Biochemist: The surface in question is a patch of two helices, with neighbouring strands and loops, on nucleoside 2-deoxyribosyltransferase from Sphingobacterium. The binder is a nanobody, numbered sequentially rather than by an antibody scheme.

The target sequence: MNKTQVTVYIAGPISGHDDLNRSAFKTMQDELESLGFHTLNPHEFCESIKSPNPSDPKYYRAGMITLASQATDIIFLDGWQYSAGAQLEHKAAALFGIGIHFSTEDLIRKYSNQ

The starting nanobody: QVQLVESGGGLVQPGGSLRLSCAASGSLFSSMVMGWYRQAPGEQRESVASMNTKGKAYYADSVKGRFTISRDNAKNTVALQMNSLKPEDTAVYYCHAILLFNRRLNAYWGQGTQVTVSS

Backbone model:
Amino acid sequence: MNKTQVTVYIAGPISGHDDLNRSAFKTMQDELESLGFHTLNPHEFCESIKSPNPSDPKYYRAGMITLASQATDIIFLDGWQYSAGAQLEHKAAALFGIGIHFSTEDLIRKYSNQ
Amino acid sequence: QVQLVESGGGLVQPGGSLRLSCAASGSLFSSMVMGWYRQAPGEQRESVASMNTKGKAYYADSVKGRFTISRDNAKNTVALQMNSLKPEDTAVYYCHAILLFNRRLNAYWGQGTQVTVSS
């Protein structure tokens, strides 16, 4: 497959939100895909995990495996600074050399530059 | 290299319909985000509709329910069906493609086709 694929992991708070922040993740996903990026949305790749606890370690492990194995870049939703899972993913991305972004503008700038 | 060629523009009365078509060159069409922009005189170019590589469509609020974007990956074409046209839809319409290739976003534009809605 094409080594030039850009795959963006979407990170942000989930626990503590009424809809588990699904609409914020979906909105970002739609925006990124409208620009040609492939996306990784935790609400999609964790769908098979059926735990009533949104802080179940299985979610953190699935996120880390997916981030480490598939992502070239990560983008953070508002409020990520107060989410244990997002904080972990931020630190991991920094150590793994995964590109870190806080806006779609940052991603566009990175991939539009020569 | 991607070339985009529009067709289907013209003059139409208010309430009428037009269908724009855009043919794209090359073998990477299915990997492109295809769309339509428009620009009226003295105005900024604005997005009208787009369709990602998975076939999901996005529309400007001003055209929702009246315009429909579609793509045919076998024919390398994208189309914009414009119904219930209003004078404010008058603009040059541009076919647009985004291709993420070799870790670089590339944008391609057609030459534009004039749409005029006038009694």
């Amino acid at each position: 497959m094409n080594k030039t694929q850009v795959t963006v992991y979407i990170a942000g708070p989930i626990s503590g939100h009424d809809d588990l922040n699904r609409s914020a993740f979906k909105t970002m996903q739609d925006e990124l895909e409208s620009l040609g990026f492939h996306t990784l949305n935790p609400h999609e790749f964790c769908e098979s995990i059926k735990s009533p606890n949104p802080s179940d370690p299985k979610y953190y492990r699935a996120g880390m495996i997916t981030l480490a194995s598939q992502a070239t870049d990560i983008i953070f939703l508002d409020g990520w600074q107060y989410s244990a899972g997002a904080q972990l993913e931020h630190k991991a991305a920094a150590l793994f050399g995964i590109g870190i972004h806080f806006s779609t503008e940052d991603l566009i700038r990175k991939y539009s530059n020569q | 290299q991607v070339q985009l060629v529009e067709s289907g523009g013209g003059l139409v009365q208010p309430g009428g319909s037009l269908r724009l078509s855009c043919a794209a060159s090359g073998s990477l069409f299915s990997s492109m985000v295809m769309g339509w922009y428009r620009q009226a005189p003295g105005e900024q170019r604005e997005s009208v509709a787009s369709m990602n590589t998975k076939g999901k469509a996005y529309y400007a609020d001003s055209v929702k329910g009246r315009f429909t974007i579609s793509r045919d990956n076998a024919k390398n074409t994208v189309a914009l069906q414009m119904n219930s046209l209003k004078p404010e839809d008058t603009a040059v319409y541009y076919c647009h493609a985004i291709l993420l290739f070799n870790r670089r976003l590339n944008a391609y534009w057609g030459q534009g086709t004039q749409v005029t809605v006038s009694s």

Structural biologist: Every structure and outcome here is computed, with no experimental check. The starting nanobody cannot be placed reliably on the target.

Biochemist: How would I98R/R103F change the interaction?

Structural biologist: It is predicted to weaken it. With or without these CDR3 substitutions the placement is uncertain, so contacts offer no explanation.

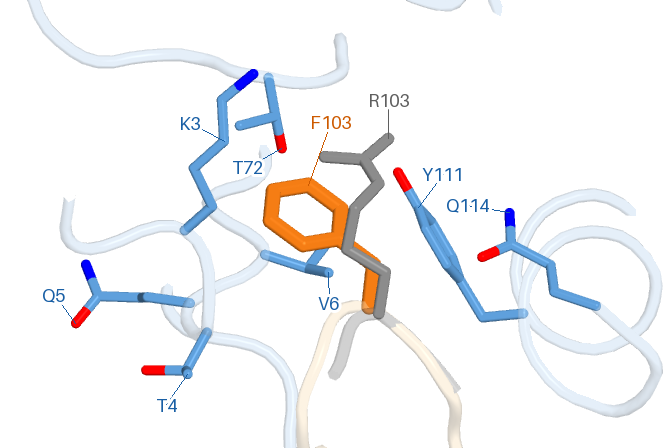
R103F near target Thr4, Val6 and Tyr111, with the old side chain gray, the new one orange and target residues blue. In every panel, a dashed line is a polar contact in that particular model; the text follows the consensus of the predictions, so the two can differ.

Biochemist: True or false: K56Q/R103H would boost affinity.

Structural biologist: False; predicted affinity goes down. CDR2 and CDR3 each give up a positive charge, and no dependable pose emerges.

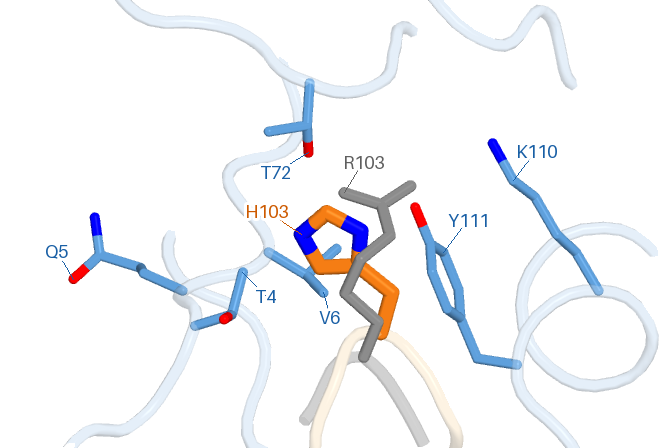
R103H near target Thr4, Val6 and Tyr111.

Biochemist: Does R103L/R104H weaken the interaction?

Structural biologist: Yes, it is expected to. Replacing both CDR3 arginines leaves the interface unresolved, and the start remains the best design so far.

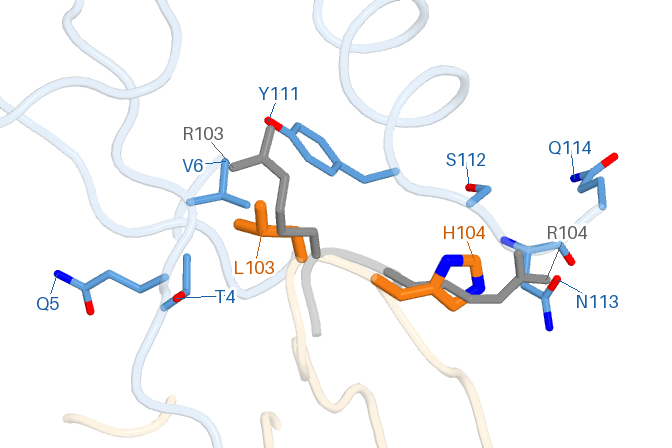
R103L/R104H near target Thr4, Tyr111 and Gln114.

Biochemist: Tell me whether Y58F/R104Q affects binding.

Structural biologist: It seems to: predicted binding improves, and both substitutions carry forward. A defined pose appears, with CDR2's Phe58 against target Asp30 and CDR3's Gln104 against target Gln114. Either the lost hydroxyl or the lost charge could be responsible.

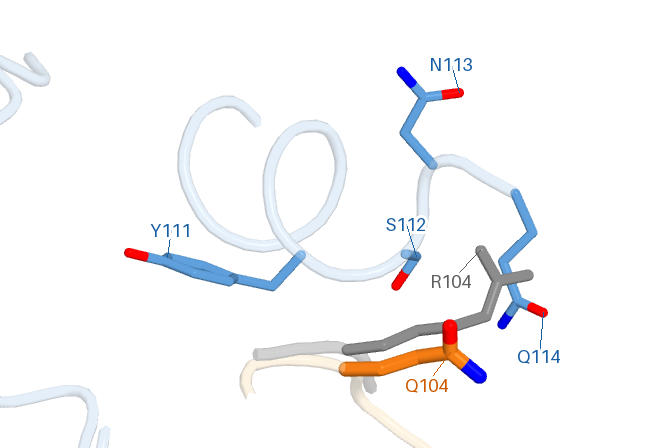
R104Q beside target Tyr111 through Gln114.

Biochemist: How would N52Q/K56R/F58R/L105F change the interaction?

Structural biologist: It would greatly weaken it in the prediction, so the variant is dropped. Beforehand, binder Asn52 touches target Glu33, while binder Lys56 and Phe58 meet target Asp30, the lysine through a salt bridge. Binder Leu105 lies against target Phe37 and Tyr111. Afterwards no reliable pose remains, and no single substitution can be blamed.

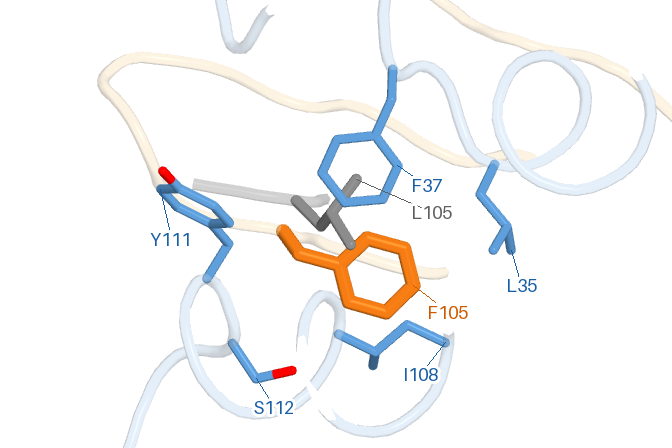
L105F near target Leu35, Phe37 and Tyr111.

Biochemist: True or false: T53P/K54R would boost affinity.

Structural biologist: True, computed affinity goes up, and both are kept. In CDR2, Lys54 forms a salt bridge with target Glu33, whereas Arg54 rests on target His38 and hydrogen-bonds to it and to the Phe37 backbone. Arginine's flat, donor-rich end plausibly suits that spot. Binder Lys56 and Phe58 now engage target Glu33, and binder Val33 reaches target Leu35. The new proline makes no lasting contact but might shape the loop.

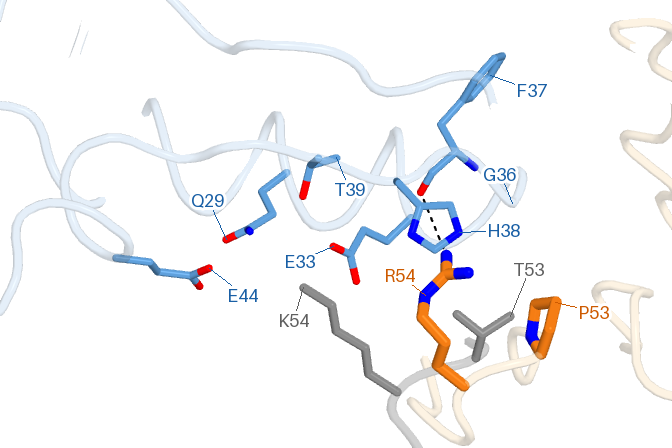
T53P/K54R near target Glu33, Phe37 and His38.

Biochemist: Does S31E weaken the interaction?

Structural biologist: No, the modelled interaction tightens, making this the best design so far. Neither side chain at this CDR1 position steadily touches the target, so contacts leave the gain unexplained.

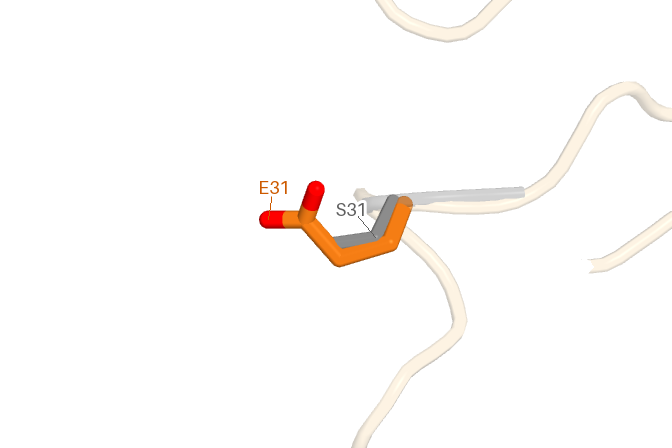
S31E, with no target residue close enough to draw.

Biochemist: Tell me whether S50T/R54H affects binding.

Structural biologist: It seems to: predicted binding weakens sharply, and neither is kept. Binder position 50 only grazes target Ser34 either way. Binder His54 still touches target His38 but lacks both of arginine's hydrogen bonds, perhaps because it is shorter. Binder Asn52 also loses its hydrogen bond to the target's Glu33 backbone, and binder Val33 leaves target Leu35.

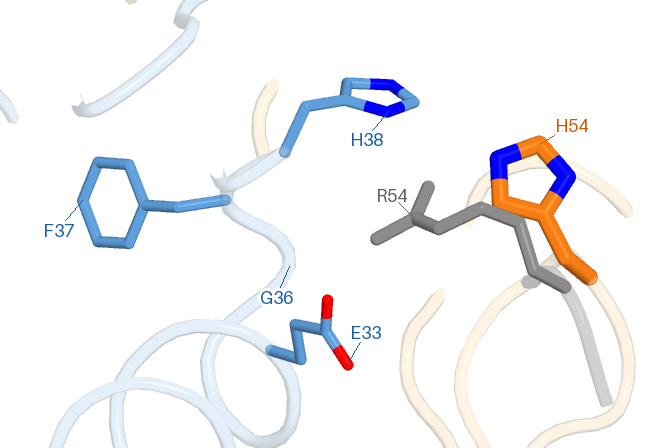
R54H near target Phe37 and His38.

Biochemist: How would A57E/A107R change the interaction?

Structural biologist: It is predicted to strengthen it, and both carry forward. Neither alanine has a steady contact, nor does the new Glu57 in CDR2, while Arg107 in CDR3 just brushes target Leu35 and Ile108. That is too little to explain the gain.

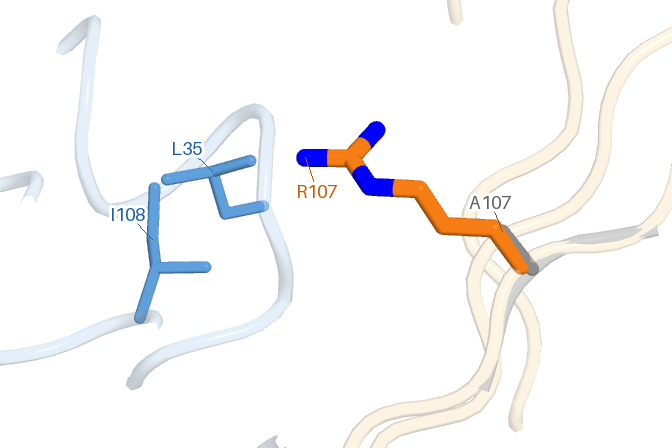
A107R near target Leu35 and Ile108.

Biochemist: True or false: S30E/M34V would boost affinity.

Structural biologist: False; expected affinity stays about level, and the pair is not adopted. Both CDR1 positions lack persistent target contacts before and after.

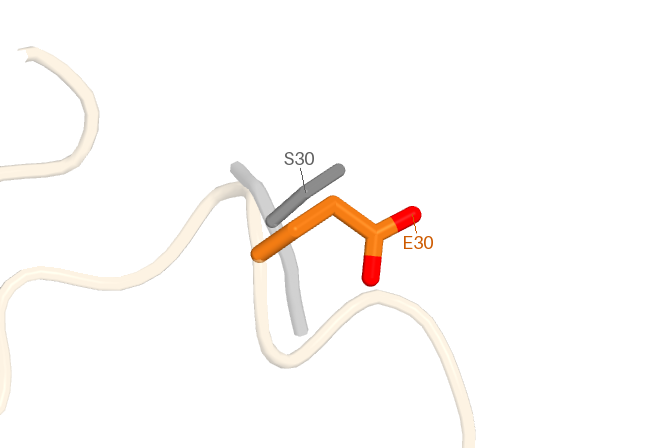
S30E, with no target residue within drawing range.

Biochemist: Does F101W/Q104R weaken the interaction?

Structural biologist: No, the modelled interaction is essentially unaffected, so the best design so far stands. In CDR3, neither ring at 101 holds a contact. Binder Gln104 skims target Tyr111, Ser112 and Asn113, whereas arginine hydrogen-bonds to the target's Gln114 backbone. A bond to a potentially mobile chain end may be worth little.

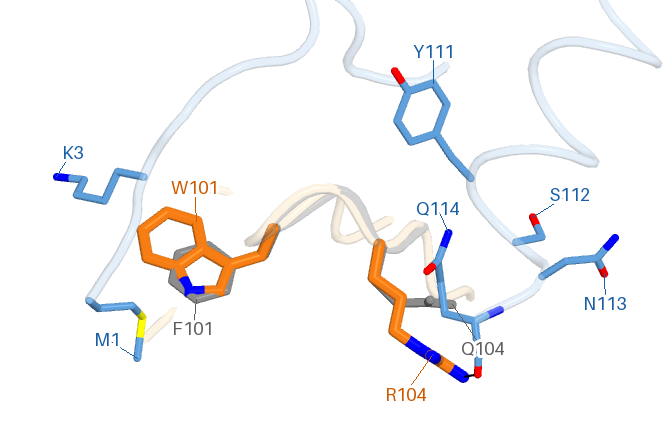
F101W/Q104R with target Met1, Lys3 and Tyr111 through Gln114.

Biochemist: Tell me whether I98L affects binding.

Structural biologist: It seems to: computed binding weakens, so isoleucine stays. Both isomers sit against target Leu35, but binder Leu105 loses its contact with target Phe37, even as binder Arg54 gains a hydrogen bond to the target's Gly36 backbone. Isoleucine's branching may better support the surrounding CDR3 packing.

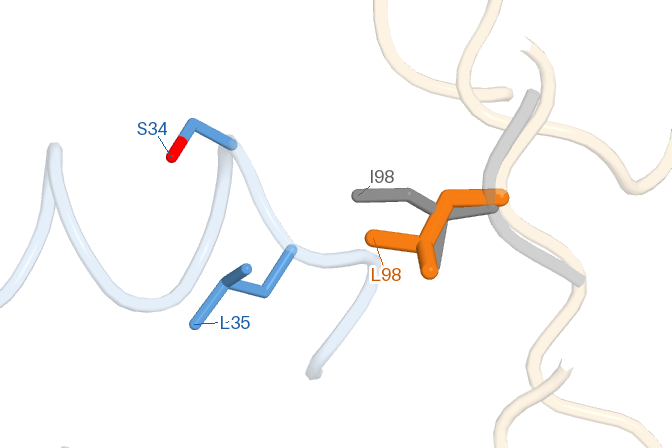
I98L beside target Ser34 and Leu35.

Biochemist: How would V33F/S50L change the interaction?

Structural biologist: It is expected to weaken it severely, and the variant is set aside. Binder Val33 rests on target Ser34, which binder Ser50 lightly touches. With both enlarged, the nanobody has no dependable placement, suggesting little spare room against this helix.

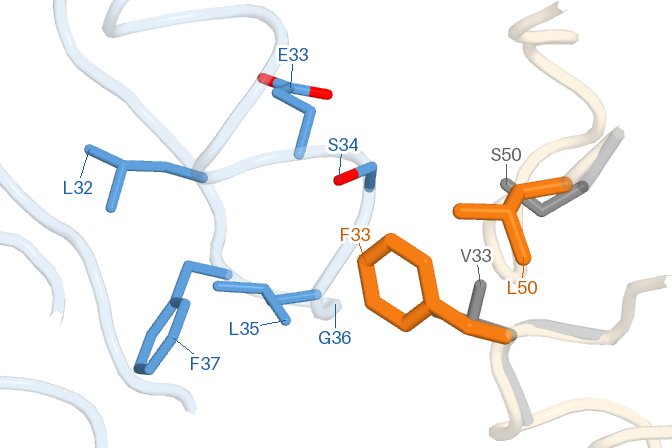
V33F/S50L laid onto the earlier design's pose, near target Glu33, Ser34 and Leu35.

Biochemist: True or false: N52R/L100I would boost affinity.

Structural biologist: False; predicted affinity falls steeply, and neither is kept. Binder Asn52 hydrogen-bonds to the target's Glu33 backbone; arginine instead bonds to the Asp30 backbone and forms salt bridges with both acids. Binder Ile100 keeps leucine's contacts with target Val6 and Phe37 and adds Gly36. However, binder Phe58 loses its packing against target Asp30, Glu33 and Ser34. Exposed salt bridges may not repay that loss, though the two substitutions are not tested separately.

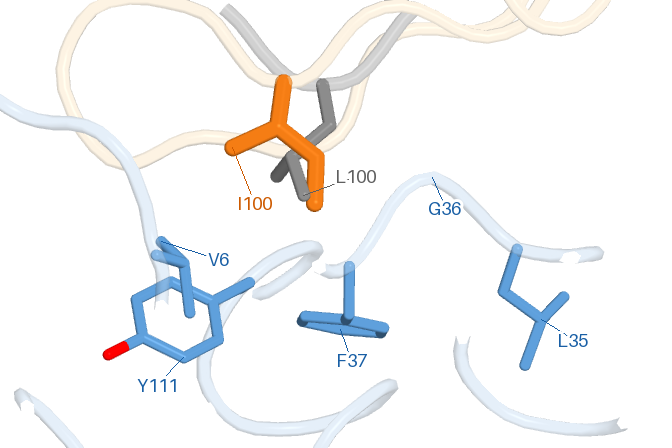
L100I near target Val6, Gly36 and Phe37.

Biochemist: Does S30E/F101Y/L105W/N106T weaken the interaction?

Structural biologist: No, the predicted interaction tightens, and all four are kept. Like leucine, binder Trp105 contacts target Phe37 and Tyr111 and shares a backbone hydrogen bond with the latter. It also reaches target Ile108 and hydrogen-bonds to the target's Leu35 backbone. A broad indole with an NH donor plausibly suits this hydrophobic patch. The other three positions have no steady contacts before or after, but may still contribute.

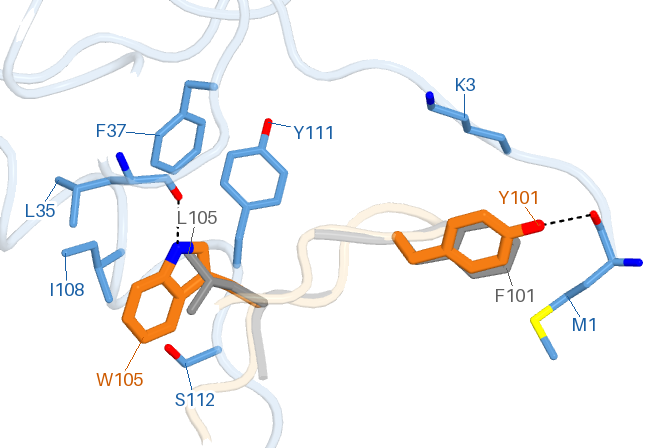
F101Y/L105W with target Leu35, Phe37, Ile108 and Tyr111.

Biochemist: Tell me whether V33I/N52W/R54V/I98R affects binding.

Structural biologist: It seems to: modelled binding weakens drastically, and the variant is discarded. The replaced residues contact target Ser34, Glu33, Phe37, His38 and Leu35, and without them no trustworthy pose is found. Added bulk, lost hydrogen bonds and a charge beside target Leu35 are all possible causes.

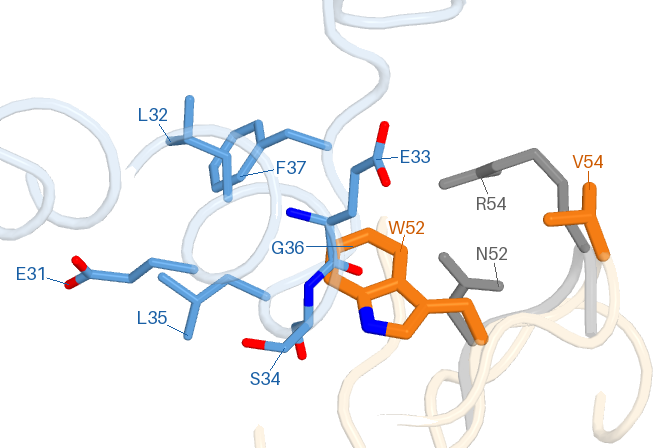
N52W/R54V laid onto the earlier design's pose, near target Glu33, Ser34 and Phe37.

Biochemist: Which design is best overall?

Structural biologist: The one carrying S30E/S31E/T53P/K54R/A57E/Y58F/F101Y/R104Q/L105W/N106T/A107R. It is predicted to bind far better than the start, with a confidently modelled interface.

Its sequence: QVQLVESGGGLVQPGGSLRLSCAASGSLFEEMVMGWYRQAPGEQRESVASMNPRGKEFYADSVKGRFTISRDNAKNTVALQMNSLKPEDTAVYYCHAILLYNRQWTRYWGQGTQVTVSS

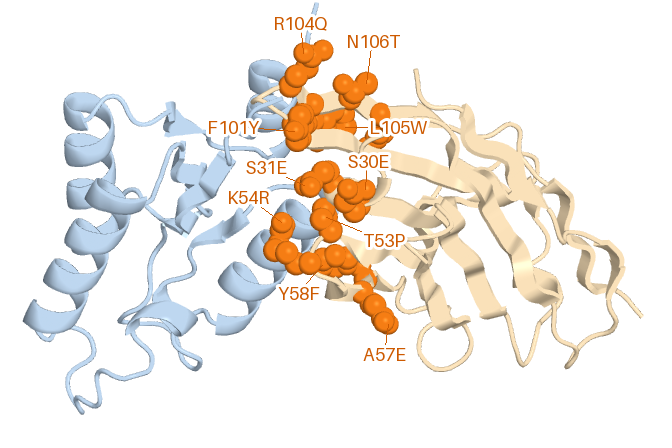
The whole final complex, target pale blue and binder pale orange, with side chains that differ from the start as orange spheres.

Biochemist: So what does this target want from a binder?

Structural biologist: Along the target's helix bearing Asp30, Glu33 and Ser34, the predictions favor binder Lys56 pairing with both acids, despite target Lys26 nearby, and an aromatic Phe58 lying across all three residues. They favor compact side chains at binder Val33, Ser50 and Asn52, and a long hydrogen-bond donor, Arg54, reaching target Phe37 and His38.

In CDR3 they favor hydrophobic packing: Ile98 on target Leu35, Leu100 on target Val6 and Phe37, and Trp105 on target Phe37, Ile108 and Tyr111. Alongside them, binder Arg103 meets target Thr4 and Tyr111, and binder Gln104 meets target Asn113.

They disfavor leucine at binder position 98 and, judging only from combined substitutions, enlarging 33, 50 or 52, shortening Arg54 or replacing Arg103. They also argue against adding salt bridges at the cost of existing packing.